Designing a Helical Minibinder Against Uracil-DNA Glycosylase

A tryptophan is the most distinctive residue of this site: a broad aromatic side chain on a target helix, with lysines and arginines around it. The target is uracil-DNA glycosylase from Desulfobulbales, a member of an enzyme family known for removing uracil from DNA, and the sequence used here may be one domain of it. The binder is an 80-residue, largely helical minibinder.

Target sequence: MNRNESLKICLRCKFFRLKSVDGGVCRNEKDSSGNYPPKVNTDQCSFWEDCGQNYFIRQGWIKSQAKEGNDPEK
Starting binder sequence: SKKPPKKFSELTEEEQEEYTPEEMMDLVEDIMARADAKEGELDSEEVKDFLIMVRRLRAAGKLDAEAAEGLYNAVKNLLN

In silico complex, binder last:
Amino acid sequence: MNRNESLKICLRCKFFRLKSVDGGVCRNEKDSSGNYPPKVNTDQCSFWEDCGQNYFIRQGWIKSQAKEGNDPEK
Amino acid sequence: SKKPPKKFSELTEEEQEEYTPEEMMDLVEDIMARADAKEGELDSEEVKDFLIMVRRLRAAGKLDAEAAEGLYNAVKNLLN
């Protein structure tokens, strides 16, 4: 019985487009305003499909952005 | 609309600079998705486009070195 080793989150979704270290947009379908809806990396999508090796590309992007001192303000 | 042409490698340096890192990631992801889904074959022009864009992302500090090396190896294995 396996638990959430590979959650079906947006960061792993074929339709996701990463825009920042924390999130991006879902390109599956535009919203009523004609824009791709914004998503956080850990959101889930009912049309999820595995993005395959693109997951590692996205993680490499996030890691490089963290080095630039991109710090979410609290 | 600023959709990428089929041959990123045929653009001048000035034209290539008009693409944001996000747009280059989009193109790179499209190439990899086709390679994964369609028997793993890439033509030589797609390989050129891929390598140029990964190199530019690395030079801009937008892609971790280990991730870039993994991508180079993945493409190399597809060609072999």

The tryptophan is W61 of the target. Near it lie target I57, R58 and K63 in helices, and R17 and K19 in strands. In the starting model, the binder's second helix supplied E22, M25, D26, E29 and M32 to this surface, while its fourth helix supplied A67 and L71, and the loop before that helix K62 and D64. Structures and outcomes alike are computed, the outcomes from scores of the modelled interface; nothing was measured, and real binding remains unknown. Each variant below is compared with the parent, meaning the best design so far.

1. The first variant combined K3L, D26Q and E66R, and predicted binding was reduced, so the parent stayed. K3, in a loop, had no steady partner on the target, and E66, on helix 4, only grazed target K63. D26, on helix 2, lay against target R17 and formed salt bridges with target R17 and R27. Neutral glutamine cannot form those salt bridges, but the new side chains were not placed confidently, and three changes together leave the cause open.

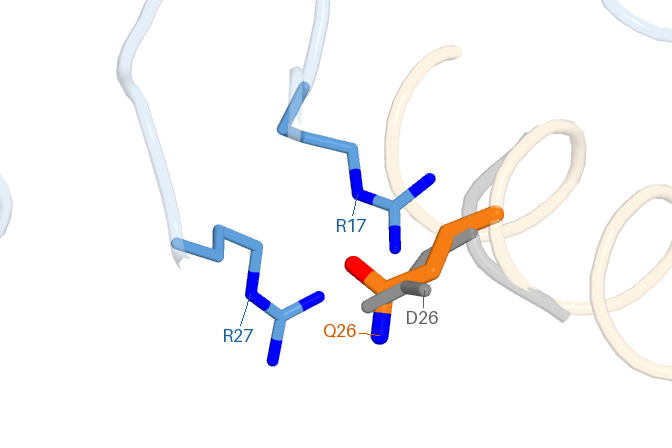
Close-up of D26Q laid onto the earlier design's pose, with target R17 and R27; the old side chain is gray, the new one orange and the target's residues blue. Each close-up shows one of several predicted models, with close polar atoms joined by dashes; a bond that most other predictions lack is treated as absent in the text.

2. Next came M32A, R56L and K62E, and the modelled interaction got weaker; the parent was kept. M32, on helix 2, had rested against target I57, and K62, in a loop, had made a hydrogen bond to target S64 through its backbone. R56, on helix 3, had no steady contact. Alanine offers less nonpolar surface than methionine, which may have contributed, although the variant's own contacts could not be modelled reliably.

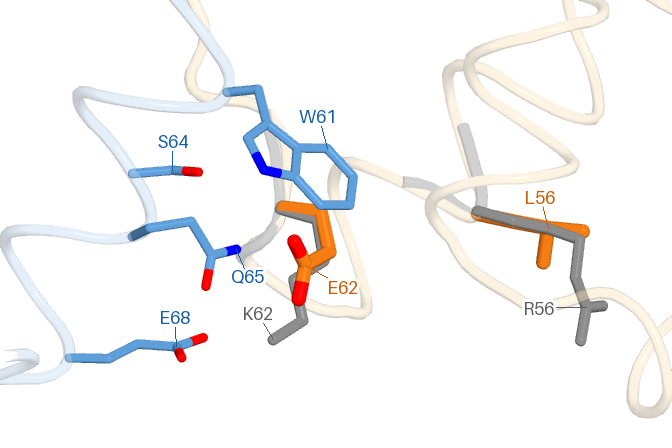
Close-up of K62E and R56L laid onto the earlier design's pose, with target W61, S64, Q65 and E68.

3. D36L and L63H were tried together, and their predicted effect was negative, leaving the parent in place. D36, at the end of helix 2, had lightly touched target G52 and Q53; L63, in the loop, had done the same to G60, W61 and S64. Leucine cannot hydrogen-bond through its side chain to polar Q53, a possible handicap. No dependable placement emerged for either new residue, so the two effects cannot be separated.

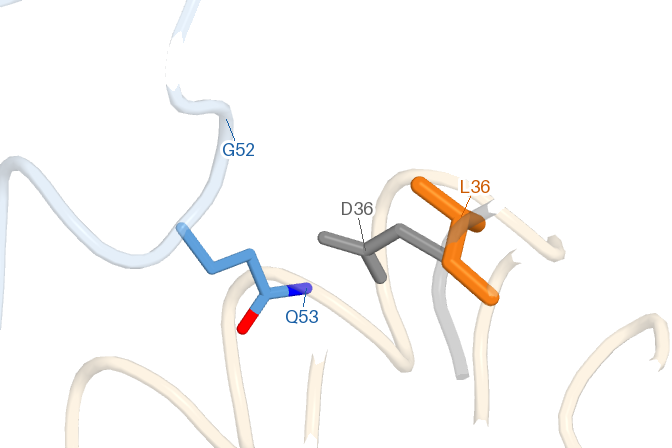
Close-up of D36L laid onto the earlier design's pose, with target G52 and Q53.

4. The pair E29S and G61S is predicted to be damaging, and neither substitution was carried forward. E29, in the middle of helix 2, had formed salt bridges with target R17 and R58, lain against target N54, and hydrogen-bonded to it through its backbone. G61, in the loop, had only brushed target Q65. Serine is short and uncharged, so the loss of both salt bridges is a likely contributor, though G61S may also have mattered.

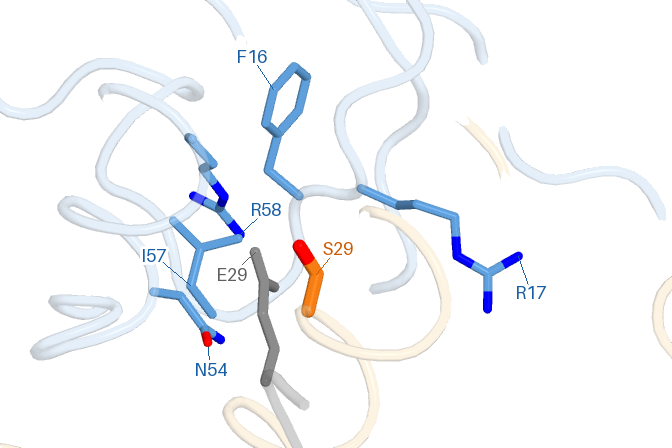
Close-up of E29S, with target F16, R17, N54, I57 and R58.

5. With A33D and G70H, predicted binding was improved, and both substitutions entered the parent. A33, on helix 2, had made only slight contact with target N54; D33 formed a salt bridge with target R17 and a hydrogen bond to N54. On helix 4, G70 had touched nothing steadily, whereas H70 hydrogen-bonded to target Q53 and lay against target F56. Nearby, D30 gained a salt bridge with R17, and D26 exchanged its R27 partner for K19. Added negative charge beside basic residues probably helped, but the share due to each substitution is unknown.

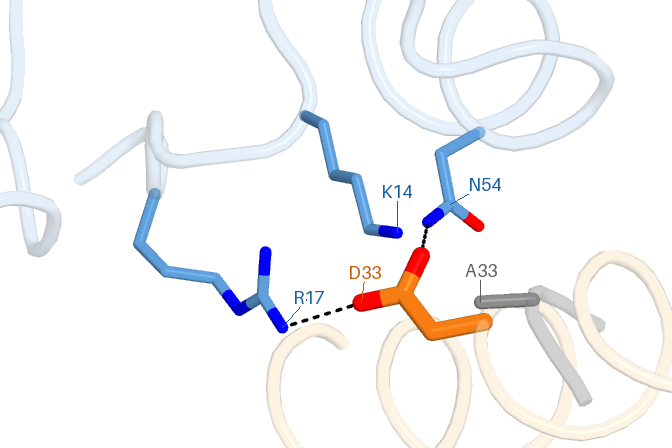
Close-up of A33D, with target K14, R17 and N54.

6. D36Q and A74F followed, and the predicted effect was positive, so the parent took on both. Where D36 had lightly touched target C51 and G52, the side chain of Q36 hydrogen-bonded to the backbone of C51 and Q53, bonded to N54 as well, and lay against G52 and Q53. On helix 4, residue 74 contacted target Q53 both before and after, now with a larger aromatic surface. Glutamine's neutral, polar side chain seems well matched to this stretch, though F74 may share the credit.

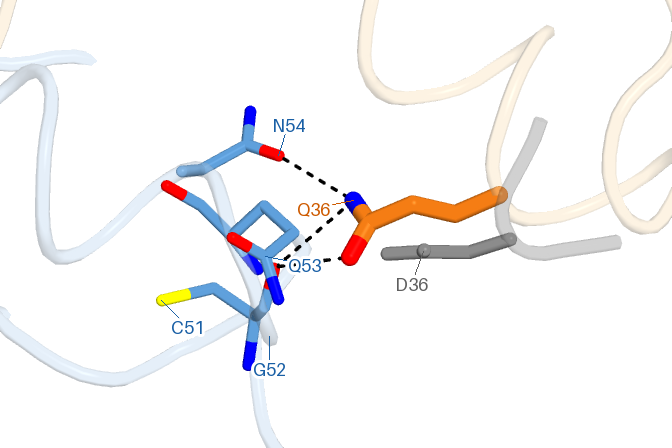
Close-up of D36Q, with target C51, G52, Q53 and N54.

7. The variant carrying E29D and D33F had sharply reduced predicted binding, and the parent remained unchanged. Both positions are on helix 2. E29 had bridged target R17 and R58 while contacting N54 and I57; D33 had paired with R17 and hydrogen-bonded to N54. Aspartate keeps the charge on a shorter side chain, while phenylalanine removes it altogether. Weakened pairing with the arginines is a reasonable inference, but the model gave no trustworthy new contacts and cannot divide the loss.

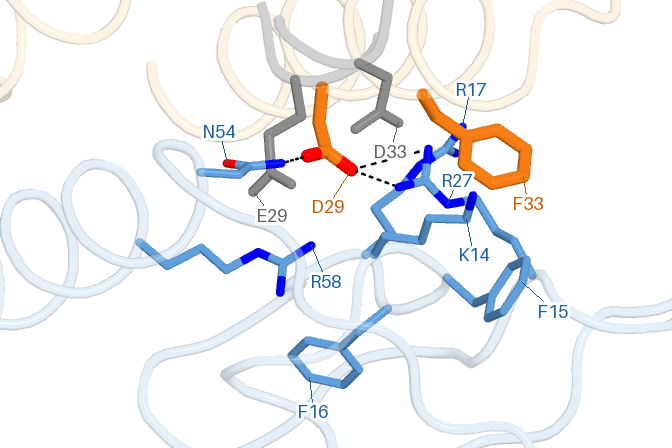
Close-up of E29D and D33F, with target K14, F15, F16, R17, R27, N54 and R58.

8. E22R, L63V and A67R together are predicted to be strongly damaging, and the parent was retained. E22, on helix 2, had faintly contacted target K19; L63, in the loop, had lain against target G60; A67, on helix 4, had lightly touched F56 and G60. Two new arginines brought positive charge towards a surface already rich in it, which may have caused repulsion. The variant's uncertain pose does not show which substitution cost most.

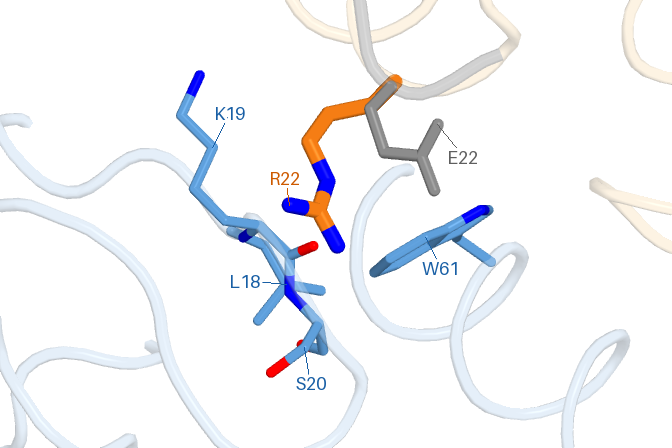
Close-up of E22R laid onto the earlier design's pose, with target L18, K19, S20 and W61.

9. For D64N with A67R, predicted binding was essentially unchanged, and the parent stayed as it was. In the loop, N64 kept the backbone-to-backbone hydrogen bond with target G60 and the contacts with G60 and K63, but lost D64's salt bridge with K67. On helix 4, R67 reached F56, Q59, G60 and K63 and hydrogen-bonded to Q59, yet brought its positive charge near that of K63. Elsewhere, D26 lost its salt bridge with R17. These gains and losses may have roughly balanced.

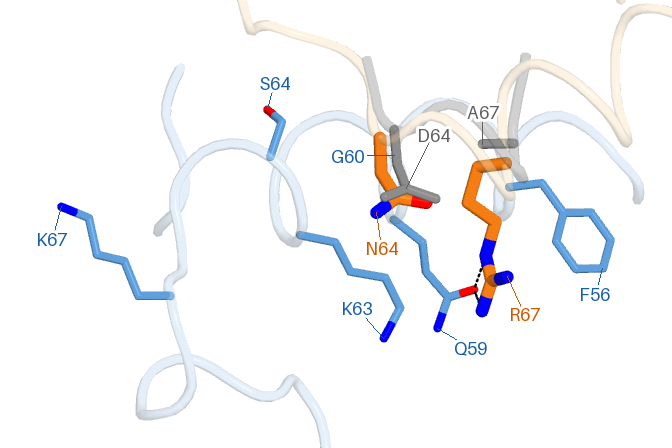
Close-up of D64N and A67R, with target F56, Q59, G60, K63, S64 and K67.

10. L63G and H70I weakened the modelled interaction, so neither was adopted. L63, in the loop, had rested against target G60, and H70, on helix 4, had bonded to Q53 and lain against F56. Both replacements were left without steady contacts, and the binder's whole pose shifted. Glycine has no side chain to fill the space, and isoleucine cannot replace histidine's hydrogen bond; either loss could have contributed.

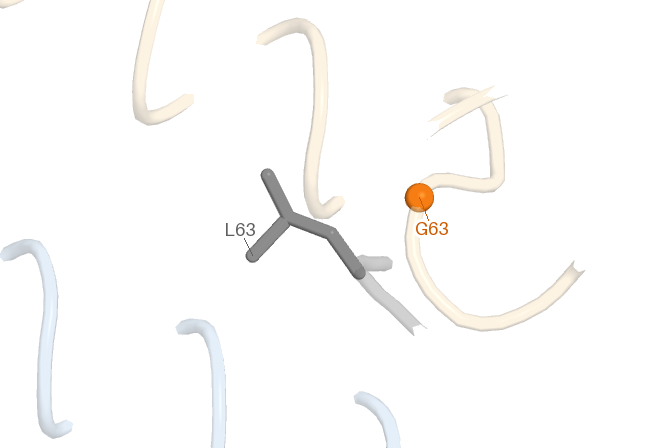
Close-up of L63G, with the old binder laid onto the new pose; no target residue is close enough to be drawn.

11. D26N and L71S are predicted to be tolerated together: the result was about level with the parent, which was kept. On helix 2, N26 still lay against target R17 and hydrogen-bonded to it through its backbone, but D26's salt bridges with R17 and K19 were gone. On helix 4, S71 continued to touch target I57. E29 also lost some contacts. It seems that the charge at position 26 can be given up without a clear penalty, at least in this combination.

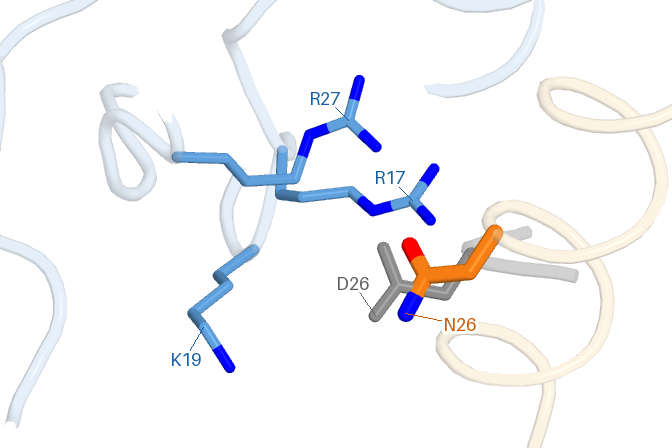
Close-up of D26N, with target R17, K19 and R27.

12. D64E was paired with L71S, and no clear change in predicted binding resulted; the parent was not replaced. In the loop, E64 reproduced D64's contacts with target G60 and K63, its backbone-to-backbone bond with G60 and its salt bridge with K67. S71, on helix 4, again stayed against I57. Since aspartate and glutamate carry the same charge, the preserved salt bridge is unsurprising. Q36 and E29 each lost a hydrogen bond to N54, while binder F50 gained contact with I57.

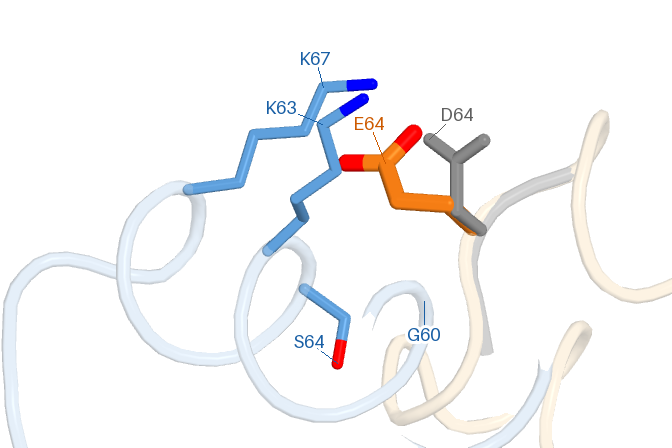
Close-up of D64E, with target G60, K63, S64 and K67.

13. D30E, M32Y and G61T formed the next variant, whose predicted effect was strongly negative; the parent was unaltered. On helix 2, D30 had formed salt bridges with target R17 and R27, and M32 had nestled against Q53, N54 and I57. G61, in the loop, had lightly touched S64, Q65 and E68. D30E preserves charge, whereas M32Y adds a bulky ring where there may be little room. Without a confident pose to inspect, that remains only a possibility.

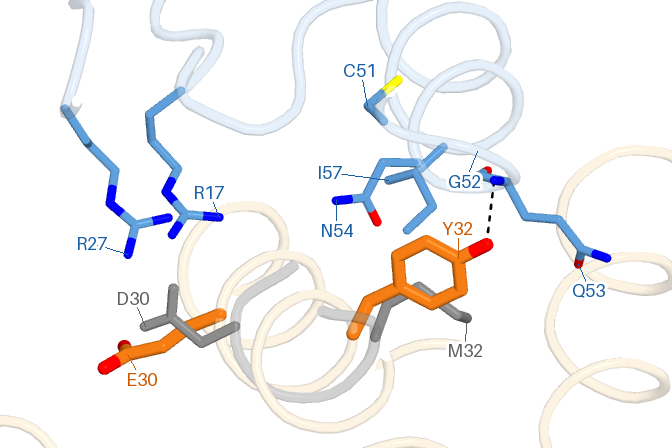
Close-up of M32Y and D30E, with target R17, R27, C51, G52, Q53, N54 and I57.

14. When E22D, D30R and H70F were combined, predicted binding fell steeply, and all three were set aside. On helix 2, E22 had slightly touched target K19 and D30 had paired with R17 and R27. On helix 4, H70 had bonded to Q53 and rested against F56. Arginine at position 30 would set positive charge against two target arginines, so repulsion is a likely factor. The new contacts were unresolved, and the other two changes may have added to the loss.

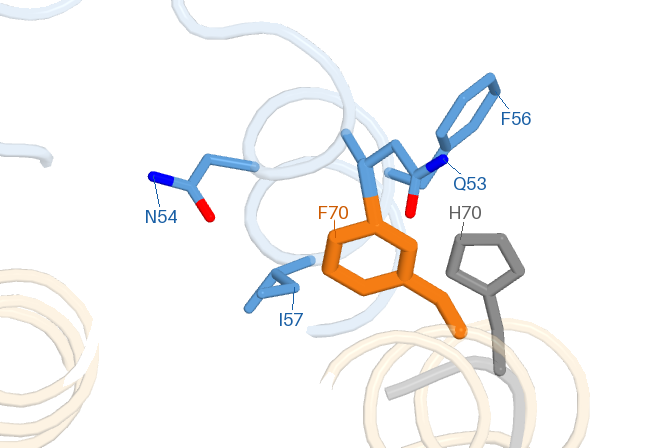
Close-up of H70F, with target Q53, N54, F56 and I57.

15. E22F, G61D and K62S are together predicted to be advantageous, and all three joined the parent. On helix 2, F22 replaced a faint touch on target K19 with broad contact across L18, K19 and W61. In the loop, D61 hydrogen-bonded to S64 through its backbone, despite sitting near the like-charged E68, while S62 gave up K62's backbone bond to S64 and kept only light contacts. The aromatic surface beside W61 is a plausible source of the gain, though the loop changes were not tested apart.

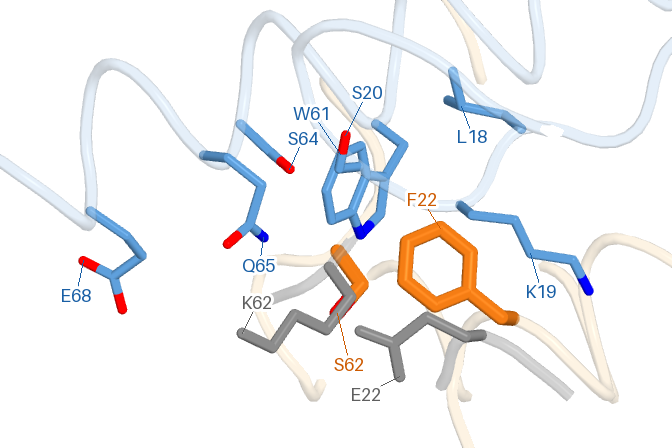
Close-up of K62S and E22F, with target L18, K19, S20, W61, S64, Q65 and E68.

16. M25P, Q36E and D64E made up another variant, and the modelled interaction became far weaker; the parent stood. M25, on helix 2, had lain against target I57 and W61. Q36, on the same helix, had bonded to the backbone of C51 and Q53, and D64, in the loop, had paired with K63 and K67. Proline commonly disrupts helices, so M25P is a strong suspect, but no reliable pose was available to confirm it.

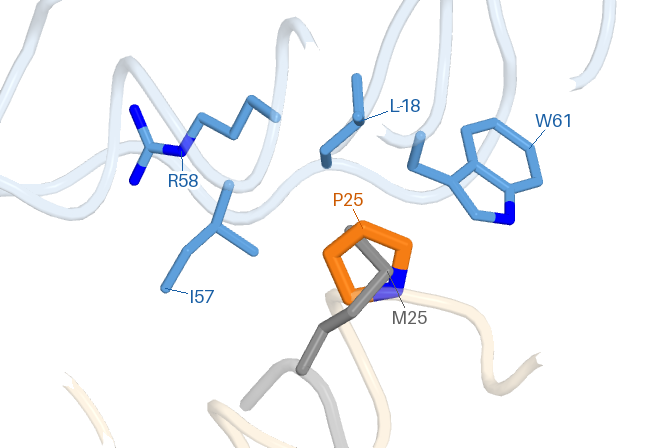
Close-up of M25P, with target L18, I57, R58 and W61.

17. D26V and E29M, both on helix 2, are predicted to be severely damaging as a pair, and the parent was preserved. V26 merely grazed target R17, where D26 had formed a salt bridge. M29 still touched N54 and I57 and kept its backbone hydrogen bond to N54, but the salt bridges from E29 to R17 and R58 disappeared. Losing so much negative charge opposite arginines probably weakened the interface, although the two contributions cannot be separated.

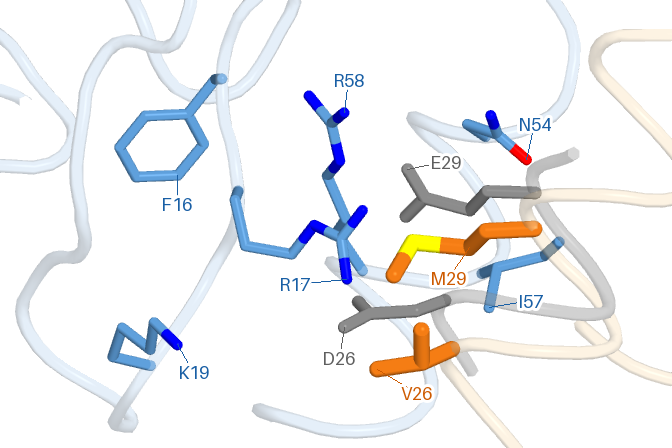
Close-up of E29M and D26V, with target F16, R17, K19, N54, I57 and R58.

18. P5G, V28L and E41K were introduced together, and predicted binding was improved, so the parent incorporated all three. P5 and E41 lie in loops and had no steady target contact before or after. V28, on helix 2, had rested against target I57; L28 touched it only lightly. Elsewhere, E29 regained contact with R17 and a hydrogen bond to N54, and D30 regained its salt bridge with R27, while D26 lost its contacts with R17. The contacts at the substituted positions do not explain the gain.

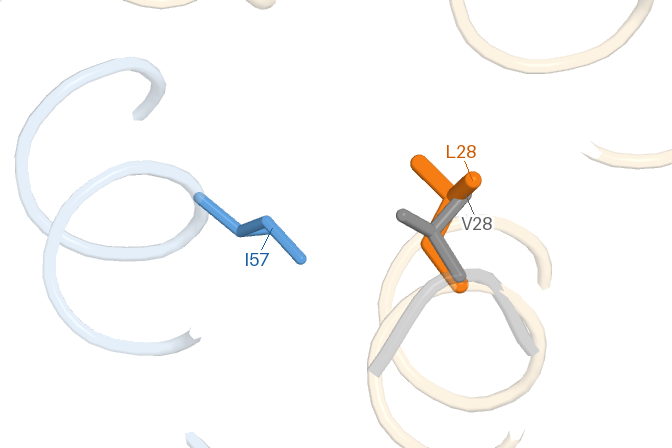
Close-up of V28L, with target I57.

This last variant was the best design overall, and its predicted binding was far better than the starting design's.

Final binder sequence: SKKPGKKFSELTEEEQEEYTPFEMMDLLEDIMDRAQAKEGKLDSEEVKDFLIMVRRLRAADSLDAEAAEHLYNFVKNLLN

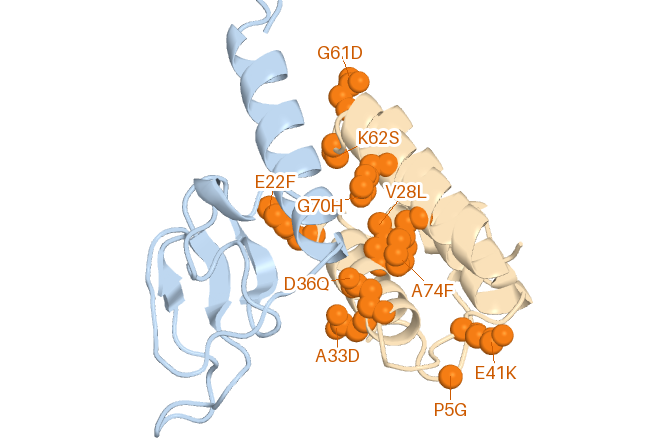
The whole final complex, with the target pale blue, the binder pale orange, and the side chains that differ from the start shown as orange spheres.

What does this target want from a binder? Mostly, the predictions favor a second helix with acidic side chains facing target R17, R27 and R58. Position 29 is the clearest case: glutamate was kept, and serine, aspartate and methionine each appeared in a weakened variant, though always with another change. Aspartates at 30 and 33 also pair with the arginines. Position 26 is more forgiving, since asparagine was tolerated in one combination.

Around that charged center, the predictions favor nonpolar contact. Phenylalanine at 22 suits the surface formed by target L18, K19 and W61, and methionines at 25 and 32 lie against the neighboring helices. Leucine at 63 is worth keeping, as variants with histidine, valine or glycine there all fared worse. Position 71 is less demanding: serine was tolerated twice.

At the far end of helix 2, a neutral, polar glutamine at 36 suits target C51, G52 and Q53, while histidine at 70 serves Q53 and F56. Isoleucine or phenylalanine at 70 came only in weakened variants. In the loop, acidic residue 64 contacts G60, K63 and K67, but its exact identity seems flexible.

The predictions advise against positive charge opposite the arginines, proline within helix 2, and the loss of several acidic residues at once. Because most substitutions were tried in groups, these are preferences to test one at a time, not settled rules.